# Replacements in a minibinder against a DUF4280 domain-containing protein

The target was a DUF4280 domain-containing protein from Bacteroidota.

Target sequence: MGQKYLVCQGAICKCDFGSATDTLKVLTQNKHYINDQEGKTKLTATHKDIGKTFEKNSFGSCAKMNNNPCQALITEWSGFYKNITLAYNGGGKALLEDSKATCPAGGKDCIKIIKHGQTVEISNRI

Starting binder: MSAEEMDKMVDEAGKAFGELKKKNKGLSKSEQKEKIKKMVEEIFKKYGSDNPKMFEAMVEMYANAL

Predicted structure:
């Protein structure tokens, strides 16, 4: 059985129809961190982190928009871990490295996490 | 709504937006945005979708692409 890492701010994501990656920003809470030794930068990501939740809000050009610039407007996350719930953003449930996001141009689960964002030496997993 | 149905709806919206933009080049951006909203409404009705977050995101995305 494989283990699945929790996801934090700084995670790298890609879109099936995009030309570049982007970096996840956690804007729904600023209290709960994971795998963040003395730096206060690895905020825990949850299924509540939707909308404009990336540093550039763009995965480059978008094949579904006739190669016009991507506008990463996330409408939902799937595959999050229901047994870890944060108190700080209305009951956000932790994302796992195999969680996926939906965008109005690419459709269901078109956005994947390729790096979970945690430090390699210390990682939270289930 | 199934993932297959959502993907079909999204693809249809993309094609409809391309046609809408071509046919309405002469209109103001405000007028084109209103036509985009009606286009998305019709497509959501066709697929039986009641997804406010997806609706608002799709309208915003296409309006910004004018």
């Amino acid at each position: 059985m494989g283990q699945k890492y929790l996801v934090c701010q700084g995670a790298i994501c890609k879109c099936d129809f995009g030309s570049a990656t982007d970096t996840l920003k956690v804007l729904t809470q600023n209290k709960h961190y994971i795998n963040d030794q003395e730096g206060k930068t690895k905020l825990t990501a949850t299924h509540k982190d939707i909308g404009k939740t990336f540093e550039k809000n763009s995965f480059g050009s978008c094949a579904k928009m006739n190669n016009n610039p991507c506008q990463a407007l996330i409408t939902e996350w799937s595959g999050f871990y229901k047994n870890i719930t944060l108190a700080y953003n209305g009951g956000g449930k932790a994302l796992l490295e195999d969680s996926k996001a939906t965008c109005p141009a690419g459709g269901k689960d078109c956005i994947k996490i390729i790096k979970h964002g945690q430090t390699v030496e210390i990682s939270n997993r289930i | 709504m199934s993932a297959e149905e959502m993907d079909k709806m999204v693809d249809e919206a993309g094609k409809a937006f391309g046609e809408l933009k071509k046919k309405n080049k002469g209109l103001s951006k405000s007028e084109q945005k209103e036509k985009i909203k009606k286009m998305v409404e019709e497509i959501f009705k066709k697929y039986g979708s009641d997804n406010p977050k997806m609706f608002e995101a799709m309208v915003e995305m296409y309006a910004n692409a004018l």

All structures and outcomes here were predicted by computer, not measured.

## Mutant 1

The replacements p.Lys53Asp and p.Met54Leu fell in binder helix 3, where Lys53 lay against target Ile50, and Met54 against target Thr75 and Pro104. By the model, this mutant was far less likely to bind than the starting design, which remained the running best. It could not be placed reliably, so no contacts explained the drop.

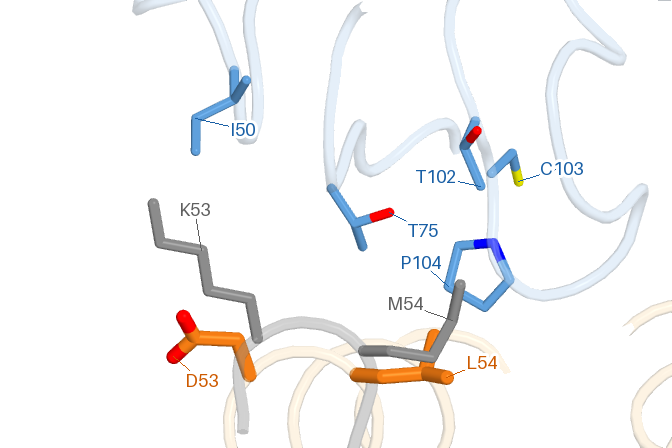
The p.Lys53Asp and p.Met54Leu replacements near target Ile50, Thr75 and Pro104, with old side chains gray, new ones orange and target residues blue. Dashes in these pictures mark polar contacts in a single prediction; the description keeps to bonds found in a majority of the models.

## Mutant 2

In helix 2, p.Ser30Lys and p.Glu34Lys changed residues with no consistent target contact. The predicted likelihood of binding hardly moved, and neither was kept. The lysines made no lasting contact either, so the added charge probably sat too far away to matter.

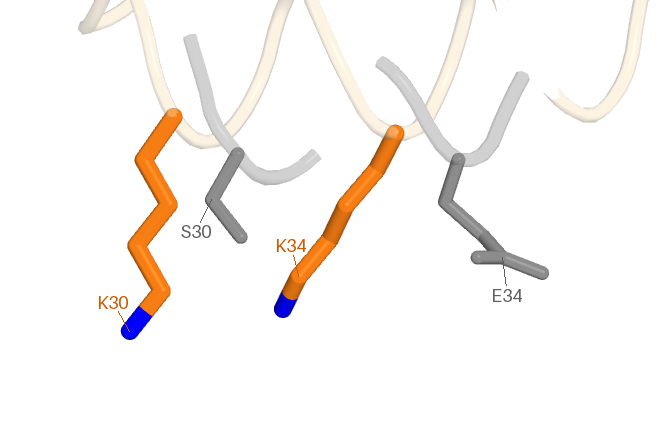
The p.Ser30Lys and p.Glu34Lys replacements, with no target residue near enough to draw.

## Mutant 3

This mutant combined p.Val10Thr in helix 1 with p.Ala65Met in helix 3. Val10 had rested on target Pro104, Ala105 and Gly107, while Ala65 only grazed target Met65 and Gln71. The model rated it more likely to bind, making it the running best.

Binder Met65 now met target Met65, while Thr10 only brushed valine's former partners. Binder Met6 gained target Gly107, and binder Asp7 lost its hydrogen bond to the target's Lys108 backbone. The greasy methionine pairing plausibly outweighed the losses, though neither replacement was tested alone.

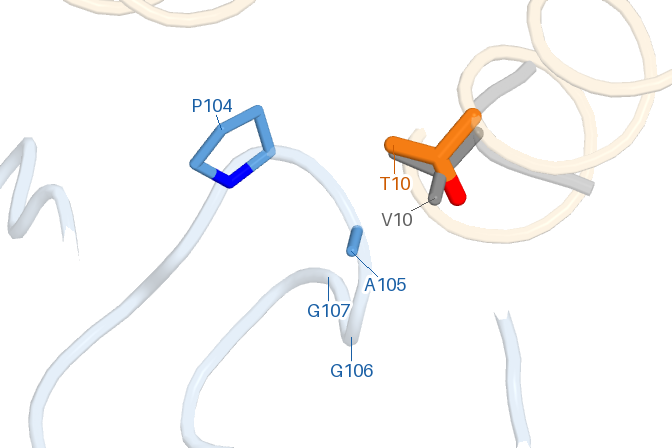
The p.Val10Thr replacement beside target Pro104, Ala105 and Gly107.

## Mutant 4

Next came p.Asp7Asn in helix 1 and p.Ile43Thr in helix 2. Asp7 skimmed target Gly106 through Lys108, and Ile43 had no regular target partner. Binding was predicted to be about as likely as before, so the running best stood. Asn7 restored the Lys108 backbone hydrogen bond and Thr43 stayed off the interface. Either the bond added little or the threonine offset it.

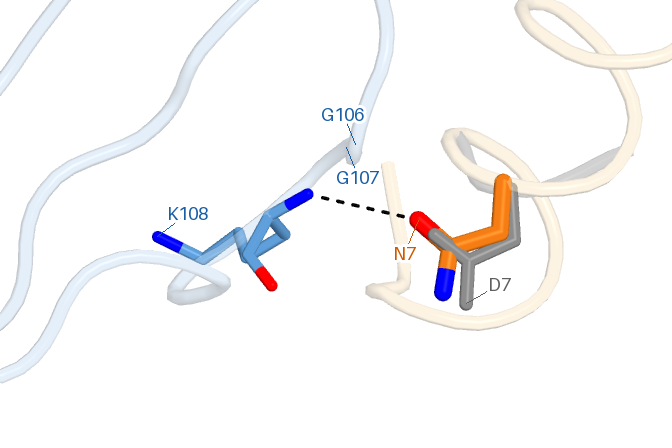
The p.Asp7Asn replacement beside target Gly106, Gly107 and Lys108.

## Mutant 5

Both p.Glu60Asp and p.Asn64Arg lay in helix 3. Glu60 had formed a salt bridge with target Lys52 and touched Leu73, while Asn64 hydrogen-bonded to target Gln71. The modelled chance of binding fell sharply, and the pair was dropped. No dependable complex emerged. Aspartate may have been too short for the bridge, or arginine too long beside Gln71.

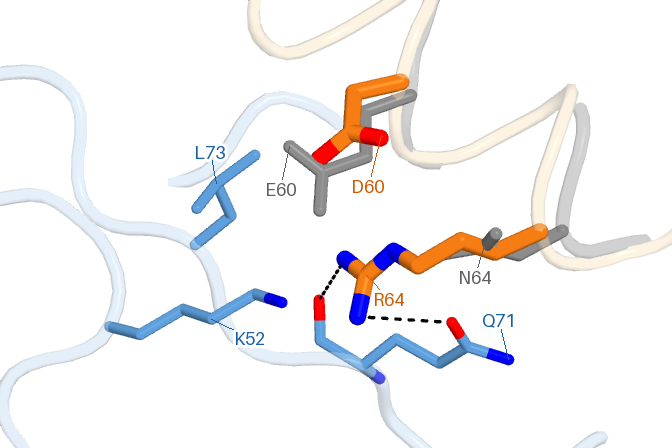
The p.Glu60Asp and p.Asn64Arg replacements near target Lys52, Gln71 and Leu73.

## Mutant 6

Here p.Asp7Leu accompanied p.Met58Phe. Asp7 lightly touched the target's Gly106 to Lys108 loop, and Met58, in helix 3, leaned on target Pro104. The mutant was much less likely to bind, by the model, and was discarded. Its placement was uncertain, but a leucine unable to hydrogen-bond through its side chain, or a rigid ring against the proline, could have contributed.

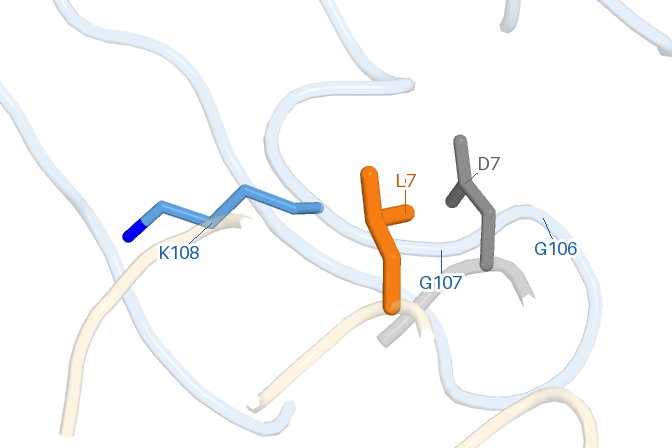
The p.Asp7Leu replacement beside target Gly106, Gly107 and Lys108.

## Mutant 7

The p.Asp7Asn replacement returned with p.Gly18Gln, also in helix 1. Asp7 had only glancing contact with the Lys108 loop, and Gly18 had no consistent target contact. This pair made binding more likely in the model and became the running best.

Asn7 again bonded to the Lys108 backbone, Gln18 brushed target Asn66 and Asn68, and binder Met6 lost Gly107. Since Asn7 had brought no gain in mutant 4, glutamine may have helped, perhaps by steadying the helix better than glycine.

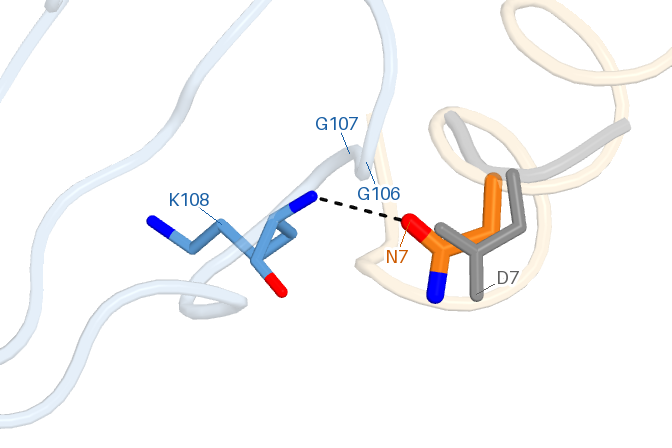
The p.Asp7Asn replacement next to target Gly106 through Lys108.

## Mutant 8

In helix 3, p.Glu60Gln altered the partner of target Lys52 and Leu73, and p.Tyr62Arg altered a residue lying on target Met65. The model judged binding less likely, leaving the running best unchanged. Gln60 kept Leu73 but lost the salt bridge, Arg62 still touched target Met65, and binder Gln18 gained Asn66. The missing negative charge was a likely cause, though arginine may also have suited methionine poorly.

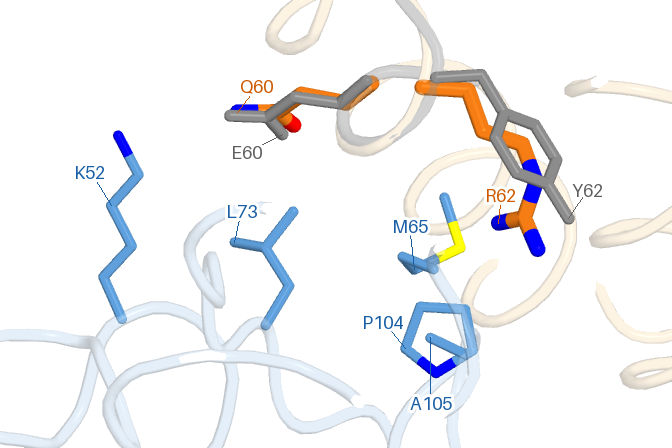
The p.Glu60Gln and p.Tyr62Arg replacements near target Lys52, Met65 and Leu73.

## Mutant 9

This mutant carried p.Gln18Val and p.Met54Phe. Gln18 had grazed target Asn66 and Asn68, while Met54 covered target Thr75 and Pro104. It was predicted to be far less likely to bind and was set aside.

Phe54 kept methionine's partners, Val18 reached target Met65, and binder Met65 gained Gln71. However, binder Lys53 lost Ile50, Ala57 lost Pro104, and Glu60 lost its salt bridge. The ring may have pushed that stretch of helix 3 away.

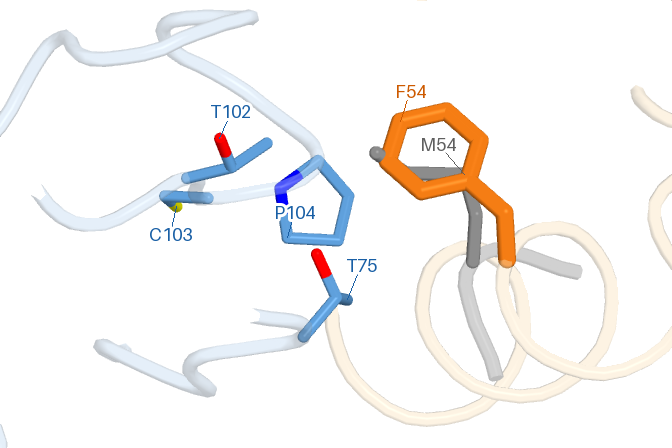
The p.Met54Phe replacement near target Thr75 and Pro104.

## Mutant 10

The replacements p.Gly14Phe in helix 1 and p.Lys38Glu in helix 2 changed residues without stable target contacts. By the model, the result was more likely to bind, and it took over as the running best. Phe14 settled against target Met65 and Asn66, while Glu38 stayed off the interface. The ring probably helped by covering the hydrophobic methionine, although a charge effect from Glu38 could not be excluded.

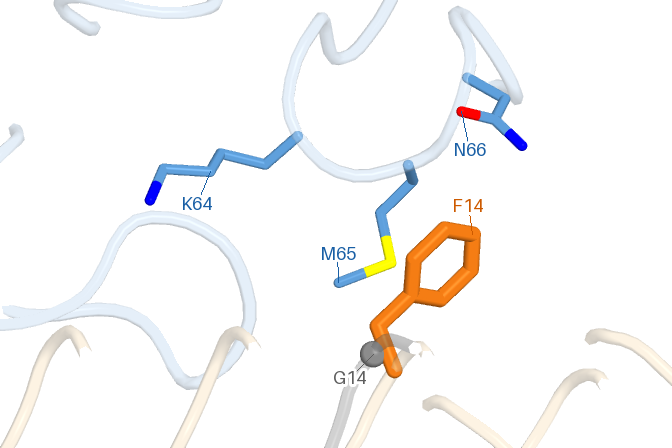
The p.Gly14Phe replacement beside target Lys64, Met65 and Asn66.

## Mutant 11

Here p.Asn7Asp reverted the residue bonded to the target's Lys108 backbone, and p.Asn51Leu changed a binder loop residue that skimmed target Glu76. The modelled likelihood of binding was essentially unchanged, and neither was retained.

Asp7 lost the bond, and Leu51 made no lasting contact. Binder Met54 gained Cys103, while binder Thr10 and Met65 loosened from target Pro104 and Met65, respectively. As in mutant 4, the hydrogen bond seemed to count for little.

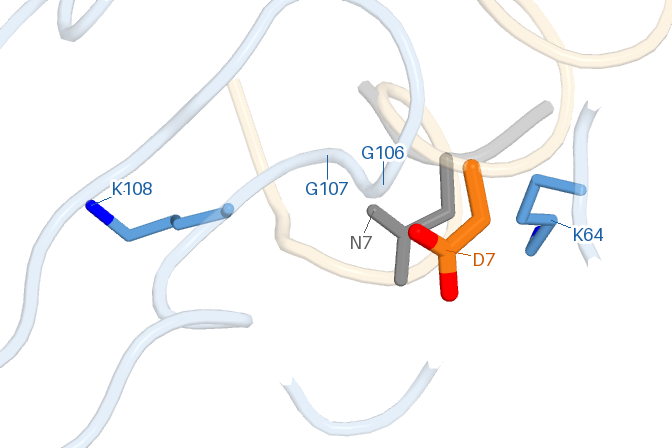
The p.Asn7Asp replacement near target Lys64 and Gly106 through Lys108.

## Mutant 12

This time p.Met6Tyr in helix 1 joined p.Met58Phe. Met6 had lain along target Lys108, and Met58 against target Pro104. Binding became less likely, according to the model, so the running best held. Tyr6 added Thr102 and Gly107, and Phe58 kept Pro104, but binder Met54 and Ala57 both lost that proline. The added bulk may have crowded them off it.

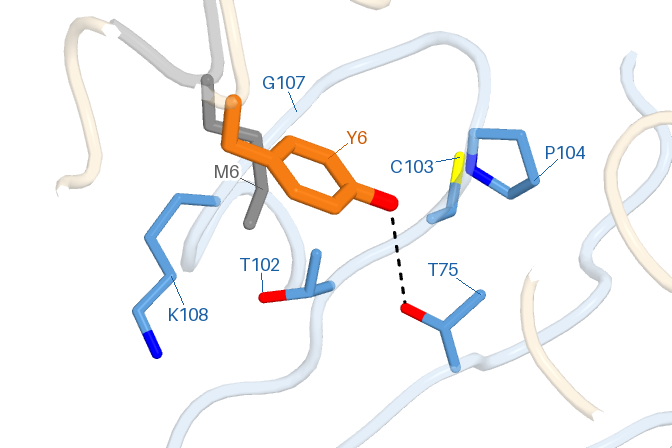
The p.Met6Tyr replacement near target Thr102, Gly107 and Lys108.

## Mutant 13

The pair p.Met54Ile and p.Met65Gln changed helix 3, where Met54 touched target Thr75 and Pro104, and binder Met65 touched target Met65 and Asn68. The model found this mutant much less likely to bind, and it was not kept.

Ile54 held only Thr75, and Gln65 merely brushed Asn68 and Gln71. Binder Met6 gained Thr102, but Asn7 lost its hydrogen bond. Uncovering both Pro104 and target Met65 at these positions was probably costly.

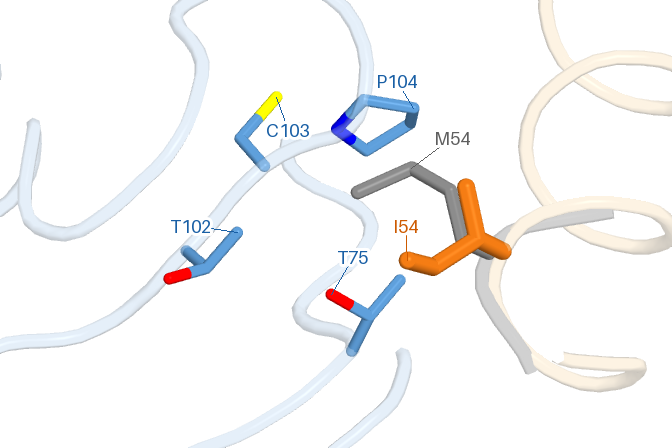
The p.Met54Ile replacement near target Thr75 and Pro104.

## Mutant 14

Also in helix 3 were p.Lys53Phe and p.Met61His. Lys53 rested on target Ile50, while Met61 nestled among target Met65, Gln71, Pro104 and Ala105. The predicted chance of binding dropped steeply, and the running best stayed.

Phe53 added Thr75. His61 kept Ala105 and the backbone hydrogen bond to Gln71 but lost target Met65 and Pro104, and binder Ala57 also left Pro104. A polar ring probably filled this greasy site poorly.

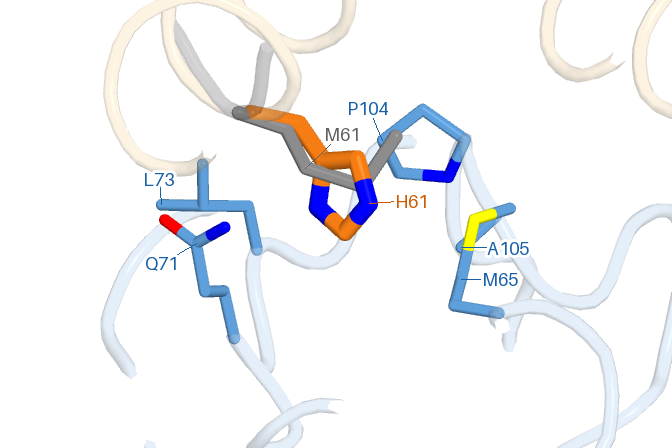
The p.Met61His replacement among target Met65, Gln71, Pro104 and Ala105.

## Mutant 15

With p.Met6Trp and p.Met61Ile, the mutant changed a partner of target Lys108 and the residue spanning target Met65, Gln71, Pro104 and Ala105. It was far less likely to bind, by the model, and was rejected.

Trp6 added Thr102, Ile61 traded Ala105 for Leu73, and binder Ala57 also reached Leu73. Meanwhile Asn7 lost its hydrogen bond and Thr10 lost Pro104. Bulky tryptophan or branched isoleucine may have shifted helix 1 against that loop.

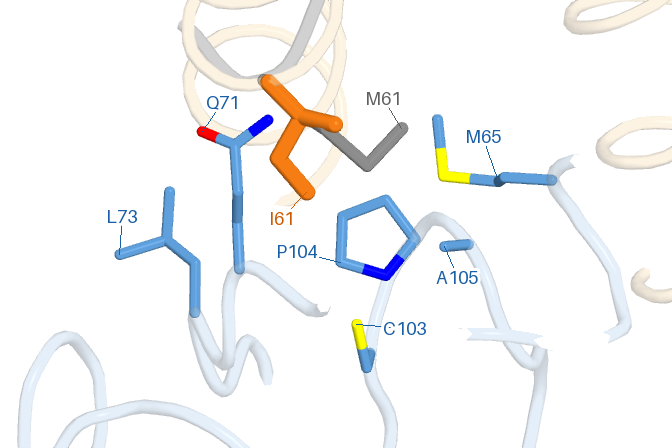
The p.Met61Ile replacement among target Met65, Gln71, Leu73 and Pro104.

## Mutant 16

The replacements p.Gln18Asp and p.Met58Arg put charges where Gln18 had grazed target Asn66 and Met58 had touched target Pro104. The model made binding far less likely, and the pair was dropped. No trustworthy arrangement was found, though burying arginine against proline would plausibly be unfavorable.

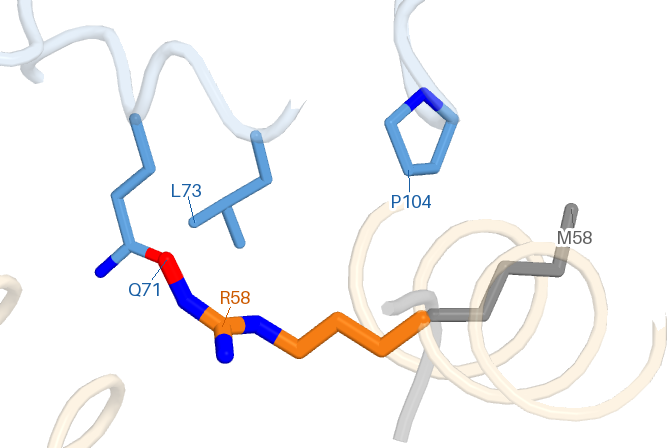
The p.Met58Arg replacement near target Gln71, Leu73 and Pro104.

## What the predictions favored

Mutant 10 was the best overall, carrying p.Asp7Asn, p.Val10Thr, p.Gly14Phe, p.Gly18Gln, p.Lys38Glu and p.Ala65Met. By the model, it was far more likely to bind than the starting design, and its interface was predicted with confidence.

Final binder: MSAEEMNKMTDEAFKAFQELKKKNKGLSKSEQKEKIKEMVEEIFKKYGSDNPKMFEAMVEMYANML

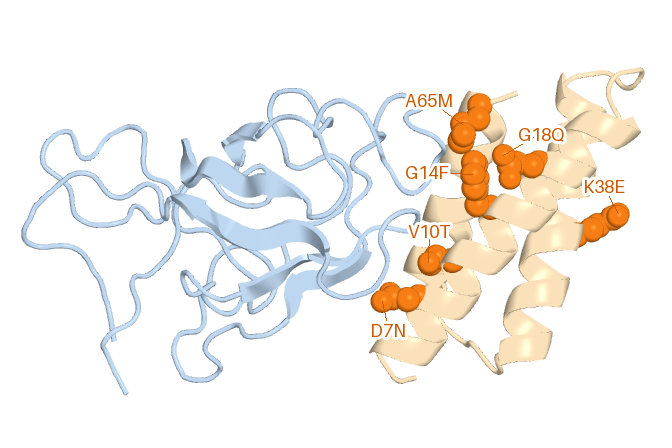
The final complex, with the target pale blue, the binder pale orange and side chains differing from the start as orange spheres.

The predictions favored hydrophobic cover for target Pro104 and Met65. Binder Met54, Ala57, Met58 and Met61 surrounded the proline along with Thr10, while binder Phe14, Met61, Tyr62 and Met65 covered the methionine. Around them, the favored design kept acidic Glu60 and Asp11 facing target Lys52 and Lys64, Asn64 bonded to Gln71, Lys53 against Ile50, and Met6 along Lys108. Position 7 tolerated asparagine or aspartate.

Replacements always came in pairs, so individual blame remained uncertain. Still, every mutant that changed binder Met6, Met54, Met58, Glu60 or Met61 fared worse. The predictions thus favored keeping those methionines flexible and unbranched, preserving glutamate's charge and reach, avoiding rings or charges in their place near Pro104, and adding hydrophobic bulk where small residues had left room beside target Met65.